The binder covered a surface of strands, loops and helices on an FAD-binding FR-type domain-containing protein from Myxococcia, where exposed aromatic side chains lay near charged ones. Every structure and outcome described here was computed by a prediction model, and none was measured.

The target sequence, possibly a single domain of the protein: MSSGPLNAQLTSVSPVSGDVSDLRFAMVSPPRLAFEPGQFVTLAVGTDAAGQPIRRSYSLANLTRRGDELRLLIKLLPDGAASDFFGHLAPGAEVYLTGPHGFFTLDAAHAGDVVFAVTGTGLAPVLPMLDELADRPRTGRRLLFWGLRSEADIFIREELEALCARAGAELRLHLSQPGPAWPGGGGRIVQPVLQALPTLEAPTFYMVGNGAMIRELKQSLIDLGVNRKKQIRTEAFFD

The starting nanobody, numbered sequentially rather than by an antibody scheme: QVQLQESGGGLVQPGGSLRLSCAASGTIVKYLYIGWYRQAPGKERELVASINFAGDDYYAESVEGRFTISRDNVKNTLYLQMNSLKPEDTAMYYCRDEITGSWGQGTQVTVSS

Predicted structure:
């Protein structure tokens, strides 16, 4: 997969939680971006003390058929280079980025169950993956475990529920610090995924998000006989 | 800009092993997304192995089960362990920063009896 310089223009910024924003860009050059679900782009968001670019990578959250638009779901931390960069952008601003990058992509010919285990904005690459799965014949169960801290951290829930319905995917939302009225799952997603494992047929696991979650779940699955190379795909964000 | 320098190539008999190194400067190795490529005479460069930010790896079918990619954050170096080498593995091997497109200078691997 070839990566190269891209030019895009910011068209909207929408806060979707207290610290996550939905950014949309219209492609300028090239006018359409060809990418596979799960791939990401990289922006220079500042300069470090040695004069080198500070780079941040963001999974593409737009549908593949919408290659004229890029969508990024960005968690903006206080006083960070990315927060400063995006906080000074207004609609109409042009950005330069590279991509698409990555090999964390949906298997083309998978016949078994599919499990997504994601935390926070690790949901982003799963959106185009679910859209592609919606266009494929159903050959097994599709499960999405989404871990967040609290109700305030939930974003784009109605959109996600609609997409899951189209893709025939079971959404299982878990909060590690829920309020007392929360009717869904509590705790971290590792145990719920492990509890589902005996009911799965030839599953492939796609994991994105918190490094501790990825390490723990991967090791637990391997200890239970899941083939790391054939059945486990992971990607991490860093900041 | 990231600078990459390969080492560890050489002449080896079929069935032997080599460990290639890709030393990075200008950034911390855990922030690198590295592909190992090879170019046999008269052929285009082909990707043989990659490692992503999470430490997941990818291998071309022709090297699967024989090659292992890894990284060492202390030494700021990535490695390609090549086992069970075959004559068709003879090539110039390059590491590439997939994000910036930067290439190393290459290291020659020759598998011959």

Edits were always made to the nanobody. Each variant was built from the best design so far, called the parent, and compared with it.

## Variant 1

Changing Tyr59 to Gln, Glu98 to His and Thr100 to Tyr gave a much poorer predicted binder. In the parent, CDR2's Tyr59 rested against target Lys229, while in CDR3 Glu98 made a backbone hydrogen bond to target His101 and Thr100 grazed target Arg55. The model could not place the variant reliably, so the cause stayed unclear.

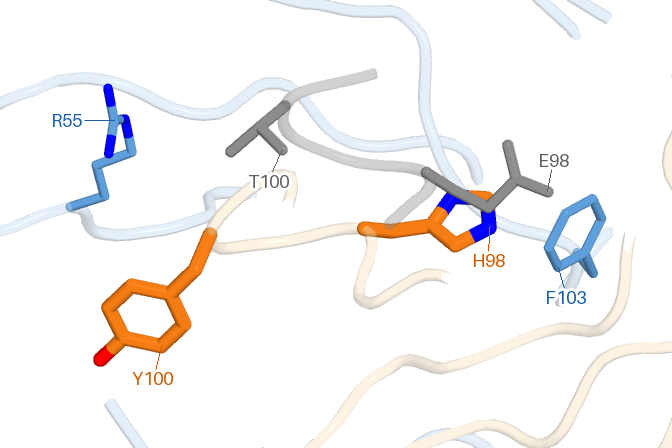
Glu98 to His and Thr100 to Tyr near Arg55 and Phe103, with old side chains gray, new ones orange and target residues blue. Throughout, dashed lines are the polar contacts of just the one model drawn; only those that persist from model to model count as bonds in the text.

## Variant 2

With Tyr31 to Phe and Tyr58 to Arg, the predicted effect was strongly negative. Tyr31 in CDR1 had lain against target Phe238, and Tyr58 in CDR2 against target Phe103. One edit removed a hydroxyl and the other swapped a ring for a charge, but without a dependable pose neither could be blamed.

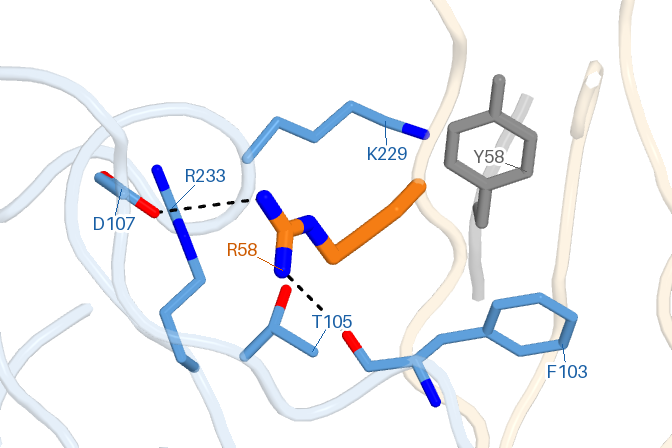
Tyr58 to Arg beside target Phe103, Asp107 and Arg233.

## Variant 3

Ser50 to Ala, Gly55 to Phe and Asp56 to Trp, all in CDR2, made the modelled interaction far weaker. Ser50 had touched target Phe103, and Gly55 had brushed target Arg228. Asp56 had formed a salt bridge with target Lys218 and hydrogen-bonded to target Thr234. No clear pose emerged, but losing that carboxylate while adding bulky rings was a plausible cause.

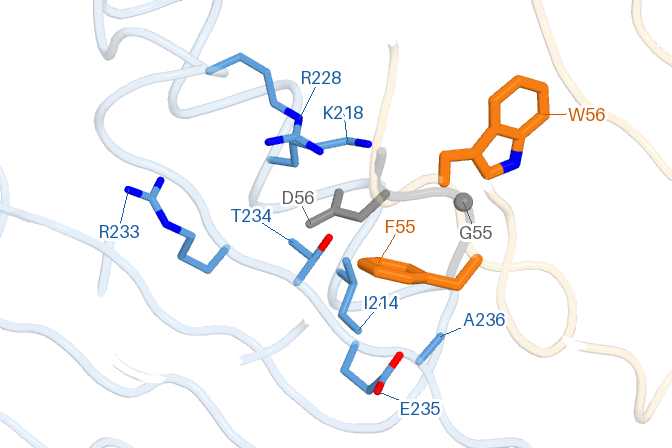
Asp56 to Trp and Gly55 to Phe near target Lys218, Arg228 and Thr234.

## Variant 4

The variant combining Tyr31 to Phe, Asn52 to Phe and Phe53 to His underperformed badly in silico, and its placement was uncertain. CDR2's Asn52 had hydrogen-bonded to the backbone of target Thr234, which a phenyl side chain cannot do. Phe53 had nestled against target Phe40 and Phe238, nonpolar neighbours that may have suited histidine less well.

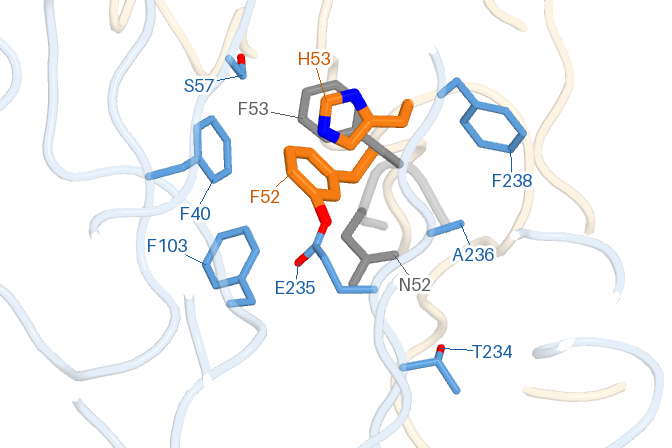
Phe53 to His and Asn52 to Phe among target Phe40, Thr234 and Phe238.

## Variant 5

Ser50 to Leu with Ile51 to Tyr produced a far poorer predicted binder. In the parent, Ser50 sat against target Phe103, which Ile51 only skimmed. Larger side chains may have crowded that ring or distorted CDR2, though the model offered no trustworthy pose to check.

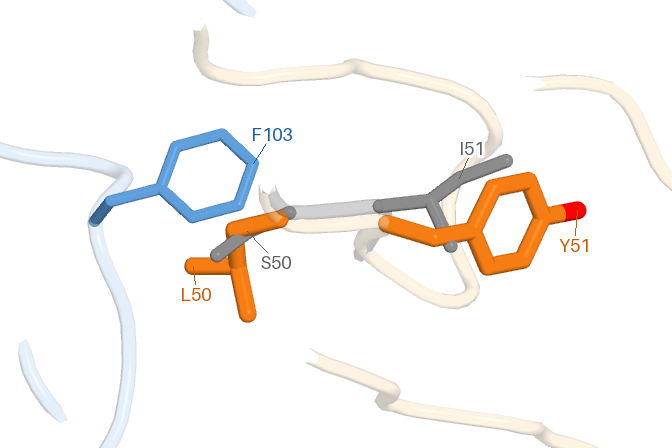
Ser50 to Leu and Ile51 to Tyr near target Phe103, with the variant overlaid on the parent's pose.

## Variant 6

After Ala54 to Met and Ser102 to Glu, the modelled interaction got stronger, and this variant became the parent. CDR2's Ala54 had touched target Thr234, Glu235 and Ala236. The longer, flexible methionine kept Ala236 and reached Ile214 and Arg215 in a target helix. Position 102 in CDR3 had no stable contact before or after, so Met54 was the likelier contributor, although it was not tested alone.

The pose also shifted. The binder's Tyr33 gained a hydrogen bond to target Glu235, and framework Leu47 met target Phe103. Meanwhile, Asn52 stopped packing against those target residues, and Phe53 left target Phe40.

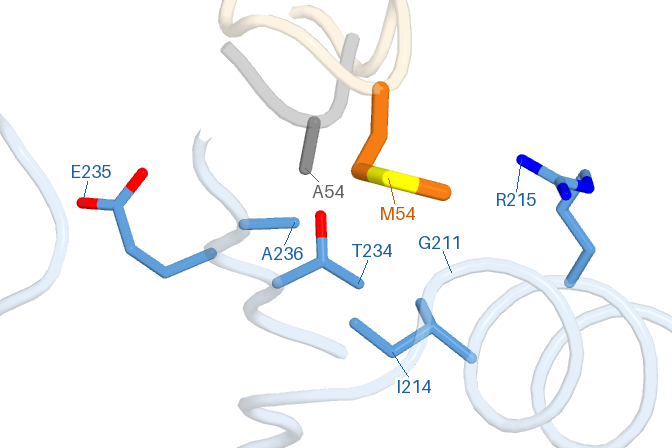
Ala54 to Met beside target Ile214, Arg215 and Ala236.

## Variant 7

The predicted effect of Phe53 to Leu, Tyr58 to Arg and Gly101 to Glu was negative, so the parent stayed. Leu53 gave up phenylalanine's contacts with target Phe237 and Phe238. Arg58 traded hydrogen bonds to the target backbone at Ile232 and Thr234 for one at Phe103, and put its positive charge near target Arg233. CDR3's Glu101 settled against target His101. The binder's Asp56 and Asp57 also loosened their hold on target Arg228, and these losses may together have outweighed the gains.

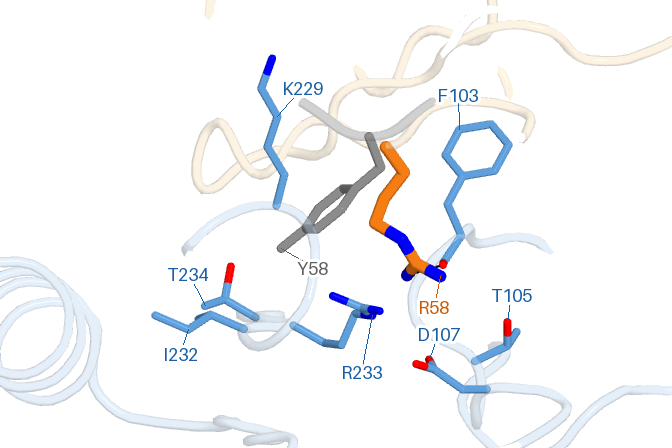
Tyr58 to Arg among target Phe103, Ile232, Arg233 and Thr234.

## Variant 8

Changing Tyr33 to Leu, Asn52 to His and Gly101 to Ser weakened the modelled interaction sharply, leaving no reliable pose. CDR1's Tyr33 had fitted among target Phe40, Gly102 and Phe103, hydrogen-bonding to Glu235 and the Phe103 backbone. Leucine offered neither ring nor hydroxyl. Histidine may also have upset Asn52's hydrogen bonding to target Thr234, whereas Gly101 had hardly any contact to lose.

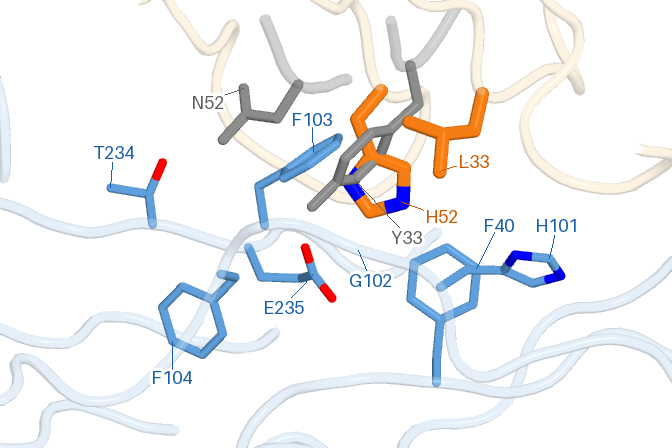
Tyr33 to Leu and Asn52 to His near target Phe40, Phe103, Thr234 and Glu235.

## Variant 9

Tyr31 to Gly together with Phe53 to Leu outperformed the parent in silico and was carried forward. Gly31 abandoned tyrosine's contact with target Phe238, while Leu53 kept Phe238 but lost Phe237. The binder's Tyr33 also slipped off target Gly102, and Thr100 off target Arg55. These contact changes did not explain the gain, but they suggested that neither replaced ring was essential.

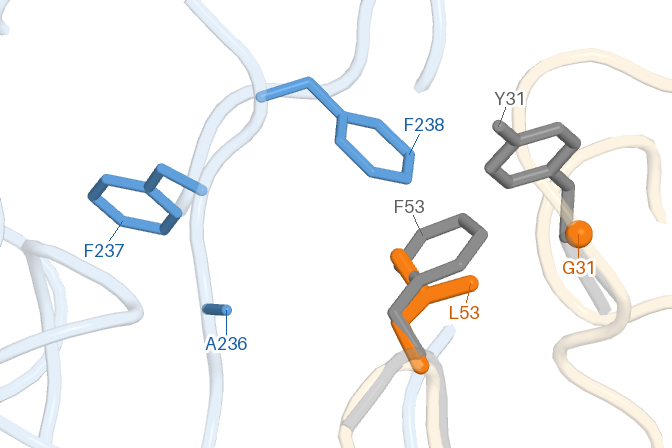
Phe53 to Leu and Tyr31 to Gly near target Phe237 and Phe238.

## Variant 10

Tyr33 to Arg plus Tyr59 to Gln yielded a poorer predicted binder and was dropped. Arg33 still lay against target Phe40 and Phe103 and formed a salt bridge with Glu235, but lost the hydrogen bond to the Phe103 backbone. Gln59 turned a marginal contact with target Lys229 into a hydrogen bond. The new polar contacts apparently did not make up for the tyrosines.

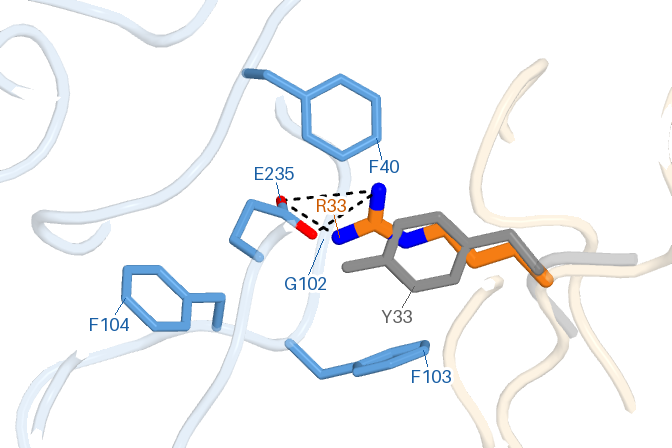
Tyr33 to Arg among target Phe40, Phe103 and Glu235.

## Variant 11

For Ile34 to Met, Leu53 to Val and Tyr58 to Arg, the predicted effect was positive, making this the new parent. CDR1's position 34 still only grazed target Phe103, and Val53 kept target Phe238. Arg58 made the same backbone exchange as in variant 7 and remained near target Arg233, but now also formed a salt bridge with target Asp107. The binder's Glu98 gained packing against target His101 and Gly102.

The salt bridge may have offset the nearby like charge. However, the same arginine had appeared in poorer variants, so any benefit seemed to depend on context.

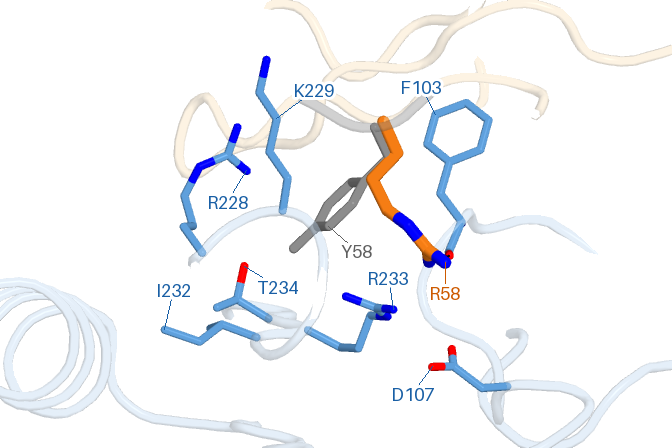
Tyr58 to Arg beside target Phe103, Asp107 and Arg233.

## Variant 12

With Met54 to Val and Glu98 to Phe, the design underperformed heavily in silico and could not be placed with confidence. Valine was probably too short to reach target Ile214 and Arg215 as methionine had. Glu98 had run along target His101, Gly102 and Phe103, hydrogen-bonding to the Gly102 backbone, and a rigid nonpolar ring may have fitted poorly there.

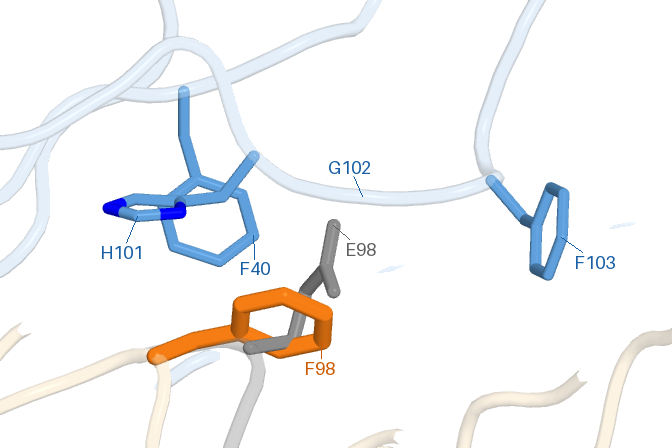
Glu98 to Phe near target His101, Gly102 and Phe103.

## Variant 13

Ile99 to Val and Thr100 to Leu, both in CDR3, left predicted binding about the same, and the parent was kept. The shorter Val99 lost target Phe40 but retained Phe238 and its backbone hydrogen bond to target Thr42. Leu100 leaned on target Arg55 as threonine had, suggesting that the hydroxyl mattered little.

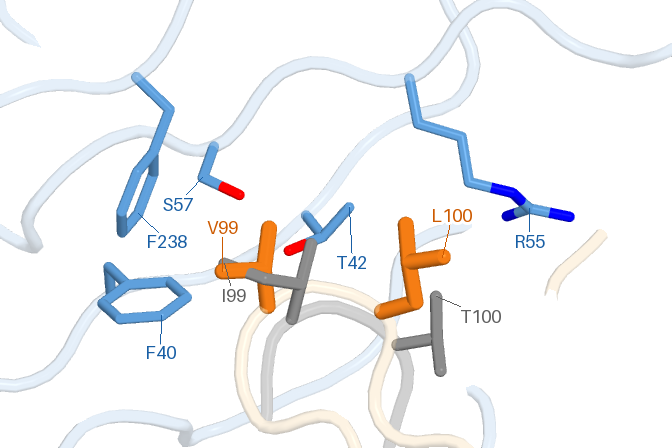
Ile99 to Val and Thr100 to Leu near target Phe40, Thr42, Arg55 and Phe238.

## Variant 14

The predicted effect of Val53 to Leu with Ile99 to Val was roughly neutral, so the parent stood. Leu53 touched target Phe238 just as valine had, and Val99 again lost only target Phe40. Both positions seemed to tolerate similar aliphatic side chains.

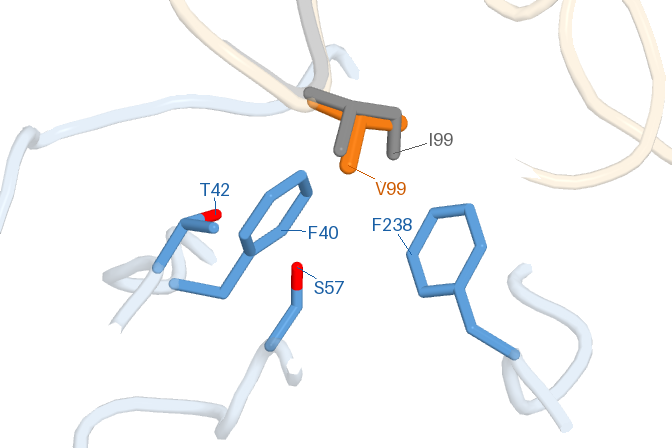
Ile99 to Val beside target Phe40, Thr42 and Phe238.

## Variant 15

Ser50 to Arg, Asp56 to Pro and Asp57 to Glu made the modelled interaction much weaker, with no credible pose. Asp56 had formed salt bridges with target Lys218 and Arg228, and Asp57 with Arg228 and Lys229. Proline removed a charge and constrained the backbone, glutamate lengthened the other acid, and arginine added bulk beside target Phe103. Any of these could have disturbed CDR2.

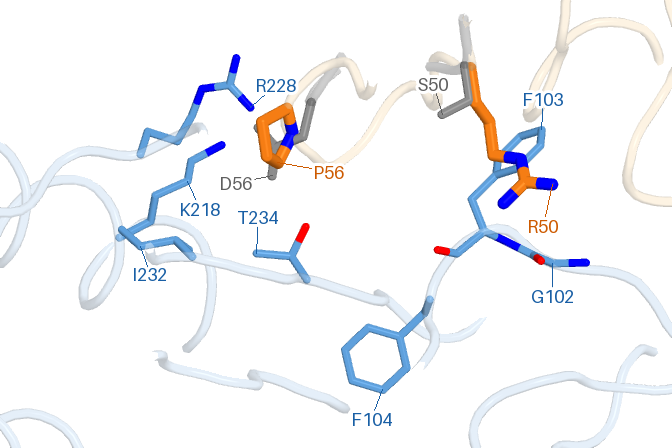
Asp56 to Pro and Ser50 to Arg near target Phe103, Lys218 and Arg228, with the variant overlaid on the parent's pose.

## The resulting design

Variant 11 was the best overall, a far better predicted binder than the start, with a confidently modelled interface. It carried Tyr31 to Gly, Ile34 to Met, Phe53 to Val, Ala54 to Met, Tyr58 to Arg and Ser102 to Glu.

Its sequence: QVQLQESGGGLVQPGGSLRLSCAASGTIVKGLYMGWYRQAPGKERELVASINVMGDDRYAESVEGRFTISRDNVKNTLYLQMNSLKPEDTAMYYCRDEITGEWGQGTQVTVSS

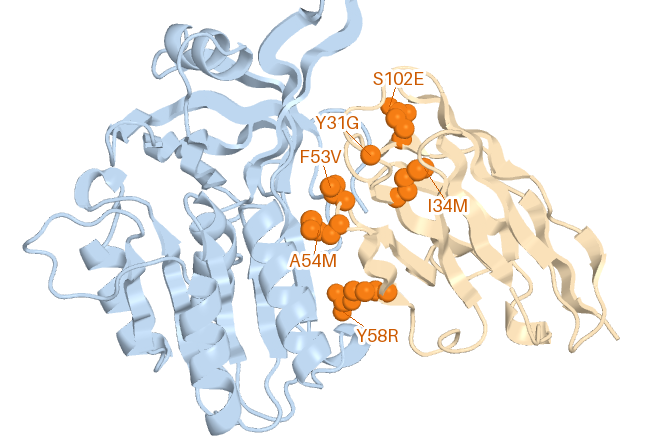
The final complex, with the target pale blue, the binder pale orange and side chains that differ from the start as orange spheres.

Because edits came in groups, the lessons for single positions remained inferences. Around target Phe40 and Phe103, the predictions favored a binder with Tyr33, offering both a ring and a hydroxyl, along with a small Ser50 and a polar Glu98. On the other side of the site, they favored Asn52 for hydrogen bonding to target Thr234, a long nonpolar Met54 reaching the target helix, and Asp56 and Asp57 facing target Lys218, Arg228 and Lys229. Arg58 was favored in a setting where it reached target Asp107.

Modest aliphatic side chains at binder positions 53 and 99 sufficed against target Phe238, and position 31 needed no ring. The predictions argued against combinations that added bulk at binder position 50, replaced Tyr33, Asn52 or Asp56, or put a ring at position 98.